# A two-helix minibinder against Streptomyces alpha-amylase: design review

The target is alpha-amylase from Streptomyces, possibly a single domain of it. The binding site is a chemical patchwork. W32 and Y34 offer broad aromatic surface, while T31, T67 and T69 line the strands with small polar groups. R33, R46 and R60 bring positive charge, and D61 places a negative charge close to two of them. P58 and P71 add rigid nonpolar patches. A binder has to cover the aromatics, answer the arginines and avoid crowding D61, all on one surface.

The binder is a 90-residue minibinder that meets this site with two helices, called helix 1 and helix 2 below. Both the structures and the outcomes described here are computed, not measured. The score is a prediction of how well each mutant binds. The parent sequence is the best-scoring design so far, and a mutant replaces it only by scoring above it.

Target sequence: MAVLTTAGAAAAAPAAGEGESAPGCVQYAATWRYTHVTNACDTAYRLTVEYTDGTAVPCRDAQPGATVTFPGYGPGGNGVLRVRLCQPPR

Starting binder, the first parent sequence: SNAAKLEREVSKLIDIFAFFMEQAGEQIKAAAPKKSAKAVMDIMKELDKIDDEFHREIEEVVANGEDPQPVFDKGMKKMLKAHGAFMASQ

Predicted starting complex, target first:
């Protein structure tokens, strides 16, 4: 009797709030509405921002030297907790 | 690839949109002493709505592989109209 073994499915788009913090060479600056993230590393990363109010934002690819812009830095005391690595695209 | 080209174009449009949204917020702050508190609150809420709609719509066209330019044009038009009406009001 053969038993069918299934490998785990590849992960779907990553959930906000999980994963590894971006390296220190990834820098950010927040304005009243946006967070501008600069990848000053030599390696490309897929990044997202975690906000204090739990706002979810899509992941973006950031090439070395690039600045990418994230929405969701709304009014009223929201802040950036950290910039986080996303899982690679499937 | 075509997906990478679309992502780069969308990133540029997001950066431009963010610049104008950030300038609008600065101009509202500078004008605020000459406006009612309600008018300031109302325009900030309207700009939040326009920004949220833009980012939702831009993500949708990226997911569908569609041209992001019409979404950008629409959002810019709404932002500039709302900002202009606020600046012209008493």
């Amino acid at each position: 009797m053969a038993v069918l073994t299934t490998a785990g499915a590849a992960a779907a788009a990553p959930a906000a709030g999980e994963g590894e913090s971006a390296p220190g060479c990834v820098q950010y600056a927040a304005t009243w509405r946006y967070t501008h993230v600069t990848n000053a590393c030599d390696t490309a990363y897929r990044l997202t921002v975690e906000y204090t109010d739990g706002t979810a934002v899509p992941c973006r690819d950031a090439q070395p030297g690039a600045t990418v812009t994230f929405p969701g830095y709304g009014p009223g005391g929201n802040g950036v907790l950290r910039v986080r690595l996303c899982q690679p695209p499937r | 690839s075509n997906a990478a080209k679309l992502e780069r174009e969308v990133s540029k449009l997001i950066d431009i949109f963010a610049f104008f949204m950030e300038q609008a917020g600065e101009q509202i702050k500078a004008a605020a002493p000459k406006k009612s508190a309600k008018a300031v609150m109302d325009i900030m809420k309207e700009l939040d709505k326009i920004d949220d709609e833009f980012h939702r719509e831009i993500e949708e066209v990226v997911a569908n592989g569609e041209d992001p330019q019409p979404v950008f044009d629409k959002g810019m038009k709404k932002m500039l109209k709302a900002h202009g009406a606020f600046m012209a009001s008493q």

## The T67 to T69 strand and R33

The first mutant carries D15N and V40I. In the parent sequence, D15 on helix 1 hydrogen-bonds to the target's T69, while V40 on helix 2 has no steady target contact. The mutant scores far above the parent and becomes the new parent sequence. In its model, N15 keeps the bond to T69 and adds hydrogen bonds to the backbone of T67 and T69. I40 still touches nothing on the target. An amide can both donate and accept hydrogen bonds, which may suit this polar strand better than a carboxylate, but the two mutations were not separated.

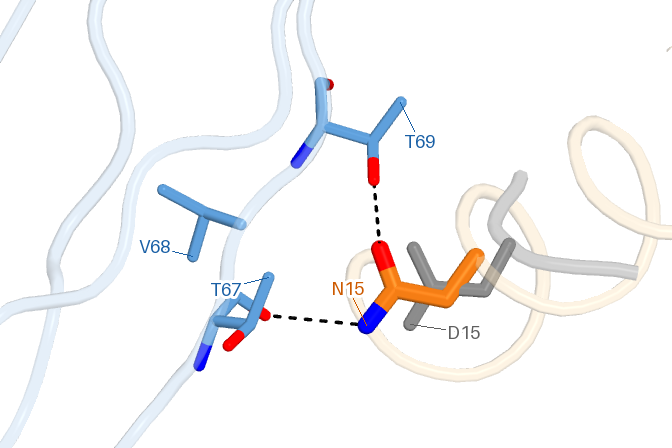
Close-up of D15N with target residues T67, V68 and T69; the old side chain is gray, the new one orange and the target blue. These views use one predicted model apiece and draw its polar contacts as dashes; only those that persist from model to model count as bonds in the text.

The next mutation is D48A, on helix 2. D48 packs against the target's R33 and forms a salt bridge with it. By the score, this mutant is far inferior, and the parent sequence stays. A48 keeps only a hydrogen bond from its own backbone to R33. The neighboring D52 picks up a salt bridge with R33, yet that does not rescue the prediction. Probably the methyl group of alanine, with neither charge nor polarity, is a poor partner for an arginine.

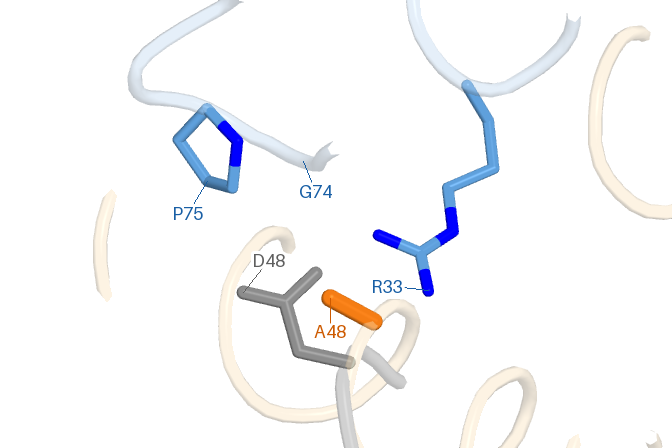
Close-up of D48A with target residues R33, G74 and P75.

## Helix 1 beside R60 and D61, and beside T31 and H36

E7V changes a helix 1 residue with mixed surroundings. E7 forms a salt bridge with the target's R60 and hydrogen-bonds to the backbone of D61, although its negative charge also sits close to that of D61. The mutant scores far below the parent sequence, which is retained. V7 has no steady contact with the target. Valine relieves the like-charge clash, but it cannot pair with an arginine, and that loss likely weighs more.

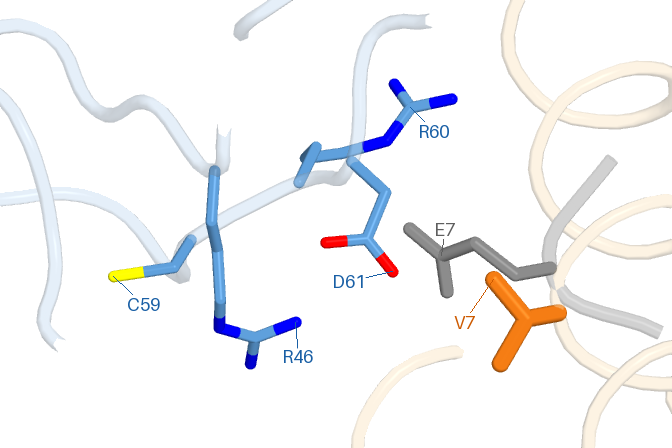
Close-up of E7V with target residues R46, C59, R60 and D61.

E22D and G25M come together, both on helix 1. E22 hydrogen-bonds to the target's T31 and H36 and packs against Y34, while G25 only grazes W32. The pair scores below the parent sequence, which is kept. The modelled contacts do not explain this: D22 retains both hydrogen bonds and packs on T31 as well as Y34, and M25 now packs on W32. Which mutation does the harm is left open.

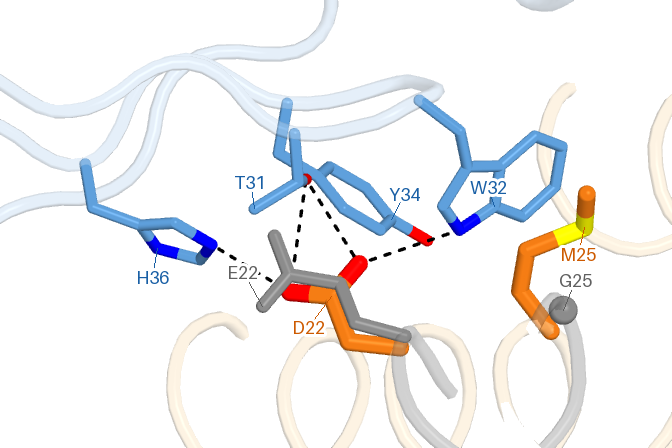
Close-up of E22D and G25M with target residues T31, W32, Y34 and H36.

## Helix 2 across R33, Y34 and R60

The next mutant joins D51Q to E59W on helix 2. D51 packs on the target's R33 and Y34, with a salt bridge to the former and a hydrogen bond to the latter. E59 packs on P58 and forms a salt bridge with R60. The result is far inferior by the score, so the parent sequence is unchanged. Q51 still packs on R33 and Y34 and hydrogen-bonds to the backbone of R33, W59 packs on R60, and H55 gains packing and a hydrogen bond at Y34. Both salt bridges are gone, however, and the loss of two negative charges beside arginines is the likeliest reason, with the share of each unknown.

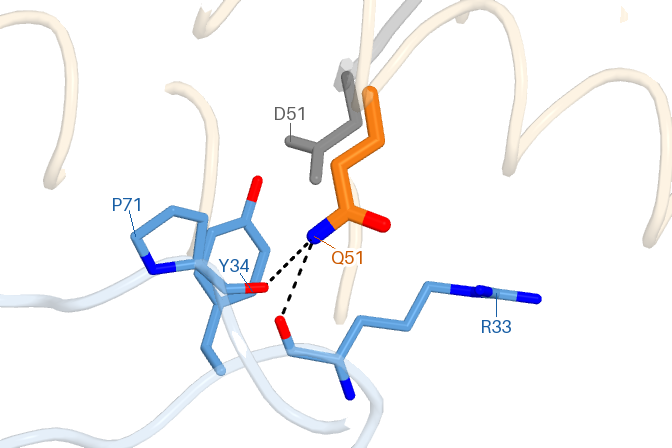
Close-up of D51Q with target residues R33, Y34 and P71.

I16Q sits on helix 1, where I16 has no steady contact with the target. This mutant scores above its parent and becomes the new parent sequence. Q16 makes no steady target contact either. Elsewhere in the model, L47 now packs on the target's W32, while D51 loses its packing and salt bridge with R33. These mixed shifts do not account for the gain, and its cause stays open.

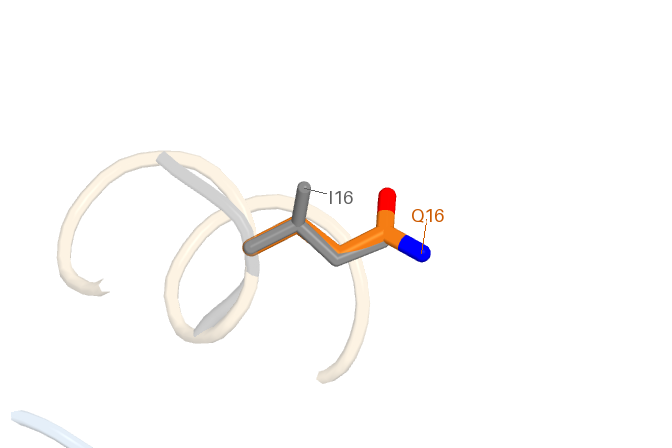
Close-up of I16Q, with no target residue close enough to be drawn.

V10W and D48E are made together. V10 on helix 1 just brushes the target's R60, and D48 on helix 2 holds its salt bridge with R33. The mutant falls far below the parent sequence, which stays in place. The model gives no reliable placement for either new side chain against the target. Since glutamate keeps the negative charge, lost charge cannot be the reason. Added size is a more plausible one, from the large tryptophan, the longer acid or both.

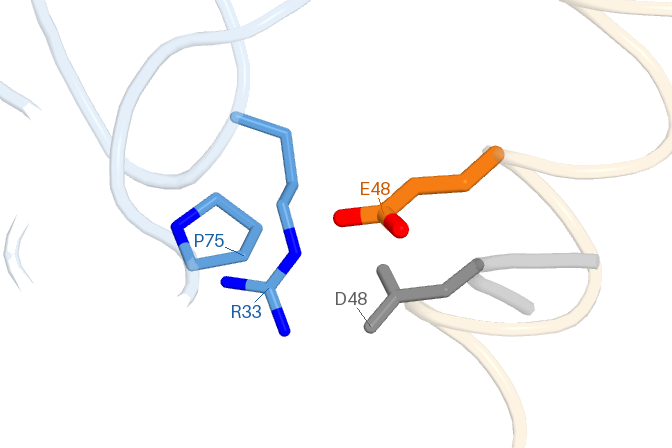
Close-up of D48E, laid onto the earlier design's pose, with target residues R33 and P75.

## Helix 1 along R60, D61 and V68

V10A and S11G trim two neighbors on helix 1. V10 lies at the edge of the target's R60, and S11 lightly touches R60 and V68. The trimmed mutant is far inferior by the score, and the parent sequence carries on. Neither A10 nor G11 has a steady target contact. The contacts given up are so slight that they hardly explain so large a drop, and the pair cannot be split.

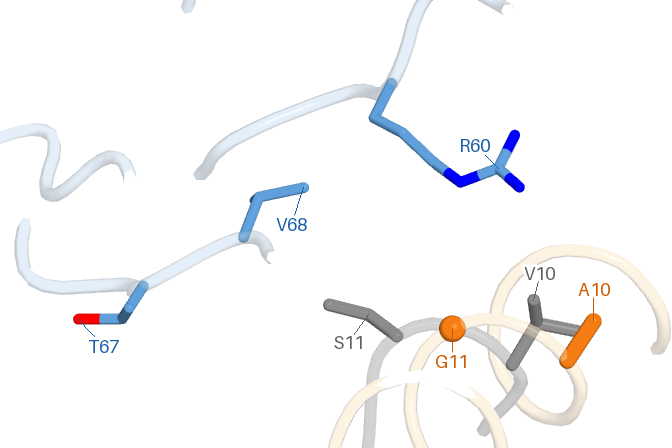
Close-up of S11G and V10A with target residues R60, T67 and V68.

E7R is combined with H55S. At this stage E7 forms a salt bridge with the target's R46 and packs on D61, with the two acids still close together. H55, on helix 2, packs on P71. The score drops far below that of the parent sequence, which remains. No dependable pose emerges for the mutant. Arginine might seem a match for D61, but it also brings positive charge toward R46, and this repulsion is a likely part of the problem. H55S may contribute too.

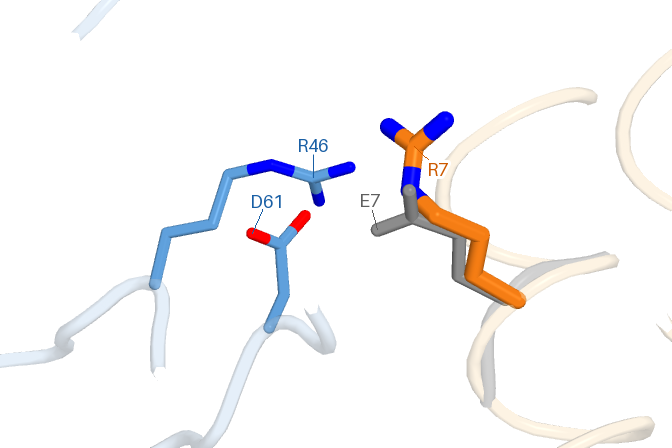
Close-up of E7R, laid onto the earlier design's pose, with target residues R46 and D61.

## Helix 1 over Y34 and W32

A18W replaces a small helix 1 residue that packs on the target's Y34. By the score the mutant is far inferior, and the parent sequence does not change. The model cannot place the new complex with confidence. Tryptophan could in principle stack on a tyrosine, but it is much larger than alanine, and the space here is probably too tight for it.

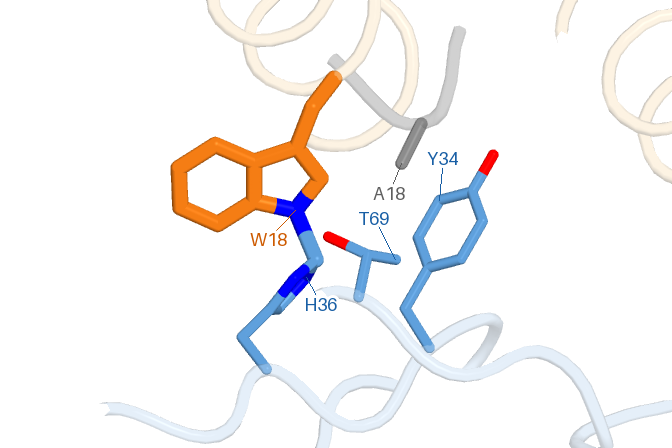
Close-up of A18W with target residues Y34, H36 and T69.

G25V and V62L are introduced as a pair. G25 on helix 1 comes only marginally near the target's W32, and V62 on helix 2 has no steady target contact. This mutant scores above the parent sequence and takes its place. V25 now packs on W32, and L62 just reaches R60. In addition, E7 packs on R60, and D51 regains its packing and salt bridge with R33. A nonpolar side chain facing the tryptophan is a reasonable explanation, though V62L has not been ruled out as a contributor.

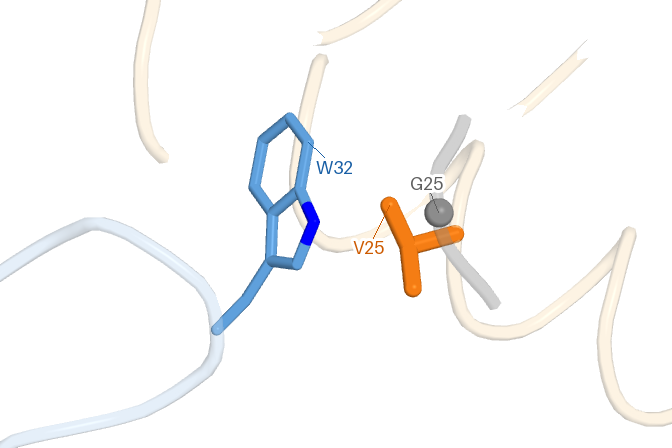
Close-up of G25V with target residue W32.

## P58 and R60, then T31, Y34 and H36

E59Q alters helix 2 alone. E59 packs on the target's P58 and forms a salt bridge with R60. The mutant scores far below the parent sequence, which is kept. Q59 still packs on P58 but has no salt bridge, and E7 loses both its packing on R60 and its hydrogen bond to the backbone of D61. Glutamine is close to glutamate in size, so the missing negative charge is the likely reason.

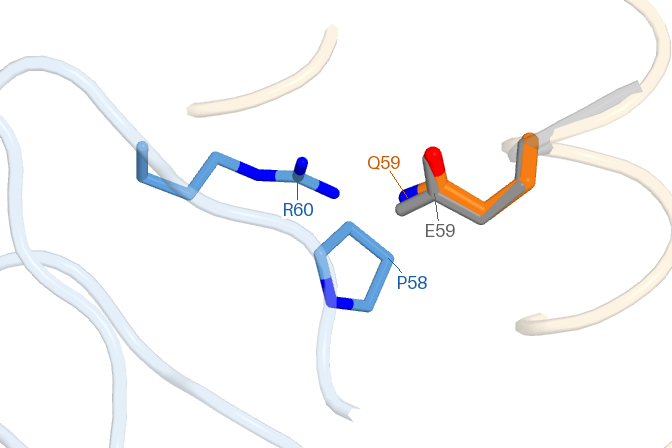
Close-up of E59Q with target residues P58 and R60.

E22K and E59K each turn an acid into a base. E22 hydrogen-bonds to the target's T31 and H36 and packs on Y34, while E59 has the contacts just described. The double mutant is far inferior by the score, leaving the parent sequence as it was. Its pose cannot be trusted in the model. A lysine at position 59 would set positive charge against R60, a likely source of trouble, but the effect of E22K is not isolated.

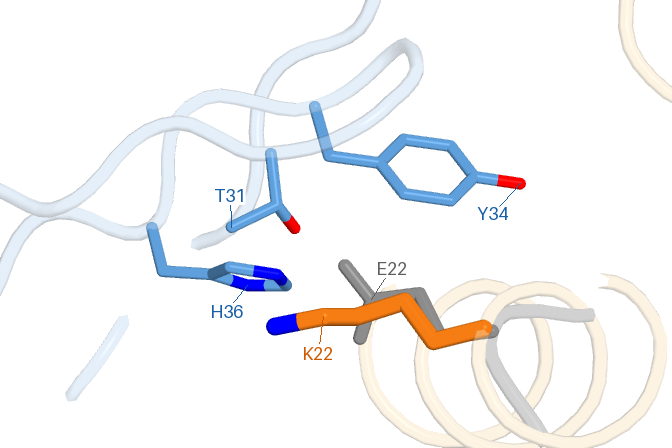
Close-up of E22K, laid onto the earlier design's pose, with target residues T31, Y34 and H36.

E22N tests the same helix 1 position by itself. The old residue again has its hydrogen bonds to the target's T31 and H36 and its packing on Y34. The mutant scores level with the parent sequence, so nothing is carried forward. N22 keeps the bond to T31 and the packing on Y34 but loses H36. A neutral polar side chain seems to serve here about as well as an acid.

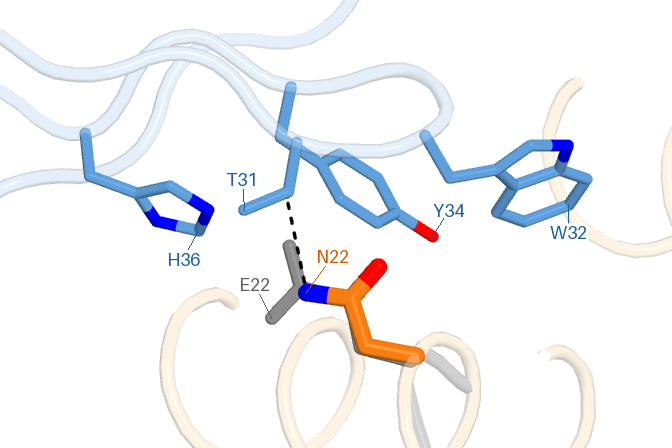
Close-up of E22N with target residues T31, W32, Y34 and H36.

E22G is paired with D51E. E22 has the same contacts as before, and D51 packs on the target's R33 and Y34, with a salt bridge to R33 and a hydrogen bond to Y34. The pair scores far below the parent sequence, which stands. The model finds no convincing arrangement for it. Glycine has no side chain to reach T31 or Y34, and glutamate is longer than aspartate. Either could be at fault.

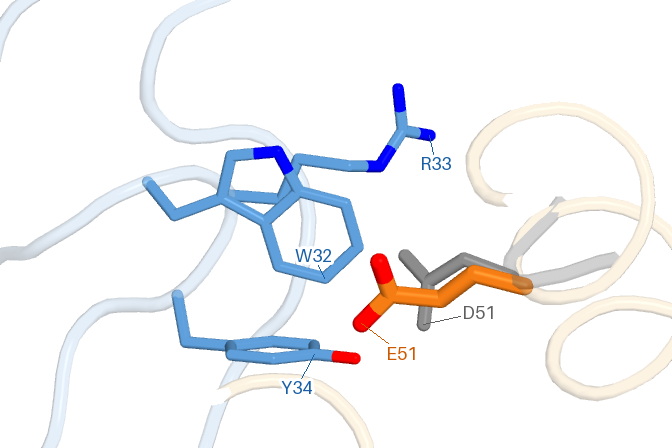
Close-up of D51E, laid onto the earlier design's pose, with target residues W32, R33 and Y34.

## V68 on one side, R33 and P71 on the other

S11F puts an aromatic ring on helix 1 where serine only skims the target's V68. By the score, the mutant is far inferior to the parent sequence, which is retained. F11 packs on R60, and H55 packs on Y34, but E7 loses its packing on R60 and its hydrogen bond to the backbone of D61. The bulk of phenylalanine probably disturbs the better contacts of E7.

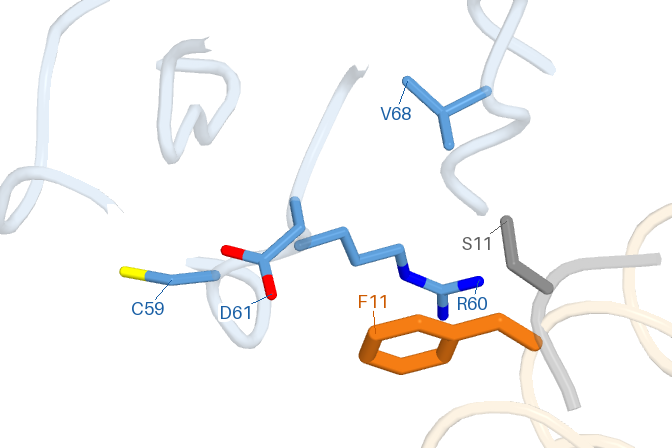
Close-up of S11F with target residues C59, R60, D61 and V68.

D48S and H55Q change two helix 2 residues. D48 packs on the target's R33 and forms a salt bridge with it, and H55 packs on P71. The score is on a par with that of the parent sequence, which therefore stays. S48 still packs on R33 without the salt bridge, Q55 still packs on P71, and E22 now packs on H36. Serine is small like alanine but polar, which may be why it is tolerated at position 48 where alanine is not. H55Q could also be compensating.

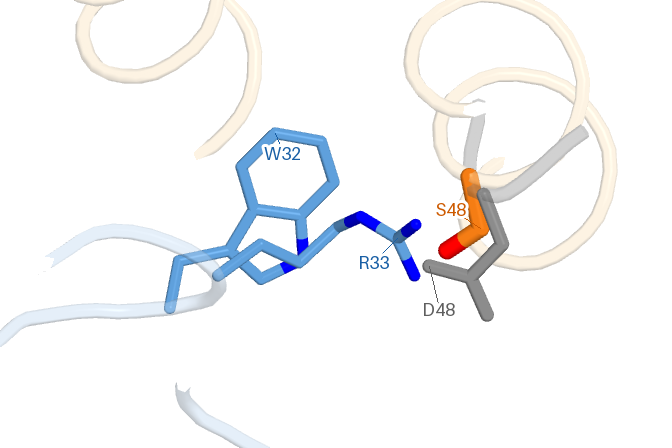
Close-up of D48S with target residues W32 and R33.

## The complete interface

The best design is the parent sequence that remains, with D15N, I16Q, G25V, V40I and V62L relative to the start. It scores far above the starting binder, and its modelled interface is confident. Whether it binds in reality is unknown.

Best design: SNAAKLEREVSKLINQFAFFMEQAVEQIKAAAPKKSAKAIMDIMKELDKIDDEFHREIEEVLANGEDPQPVFDKGMKKMLKAHGAFMASQ

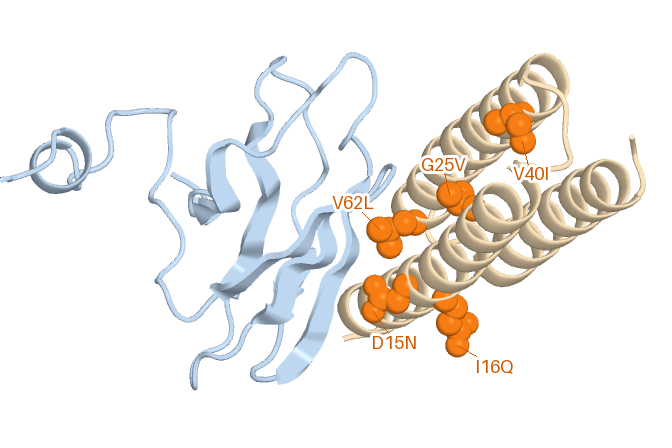
The whole final complex, with the target pale blue, the binder pale orange and the side chains that differ from the start shown as orange spheres.

## What this target wants from a binder

The predictions favor negative charge facing the target's arginines. E59 opposite R60 is the clearest case, because losing the charge alone is costly there. E7, near R46 and R60, should also stay acidic: valine fails alone, and arginine fails alongside H55S. At R33, D51 is best left as aspartate, although both of its replacements were tested in pairs. Position 48 needs at least a polar side chain. Aspartate serves well, serine appears tolerable, alanine does not, and glutamate is doubtful.

Toward the threonines, the predictions favor side chains that hydrogen-bond. Asparagine at position 15 suits T67 and T69, with the caveat that V40I came with it. Position 22 accepts glutamate or asparagine, whereas lysine and glycine appear only in failing pairs.

W32 is covered by nonpolar side chains: M21, M44, L47 and V25. Only position 25 was varied. Valine there belongs to a winning pair and methionine to a losing one, so modest size looks safer.

The main thing to avoid is bulk where helix 1 lies close to the target. Position 18 should stay small against Y34, and position 11 should not carry a large ring. Position 10 is best left as valine, since both a larger and a smaller residue occur in failing pairs. Finally, I16Q is a reminder that a residue without target contacts can still shift the prediction, for reasons the contacts do not show.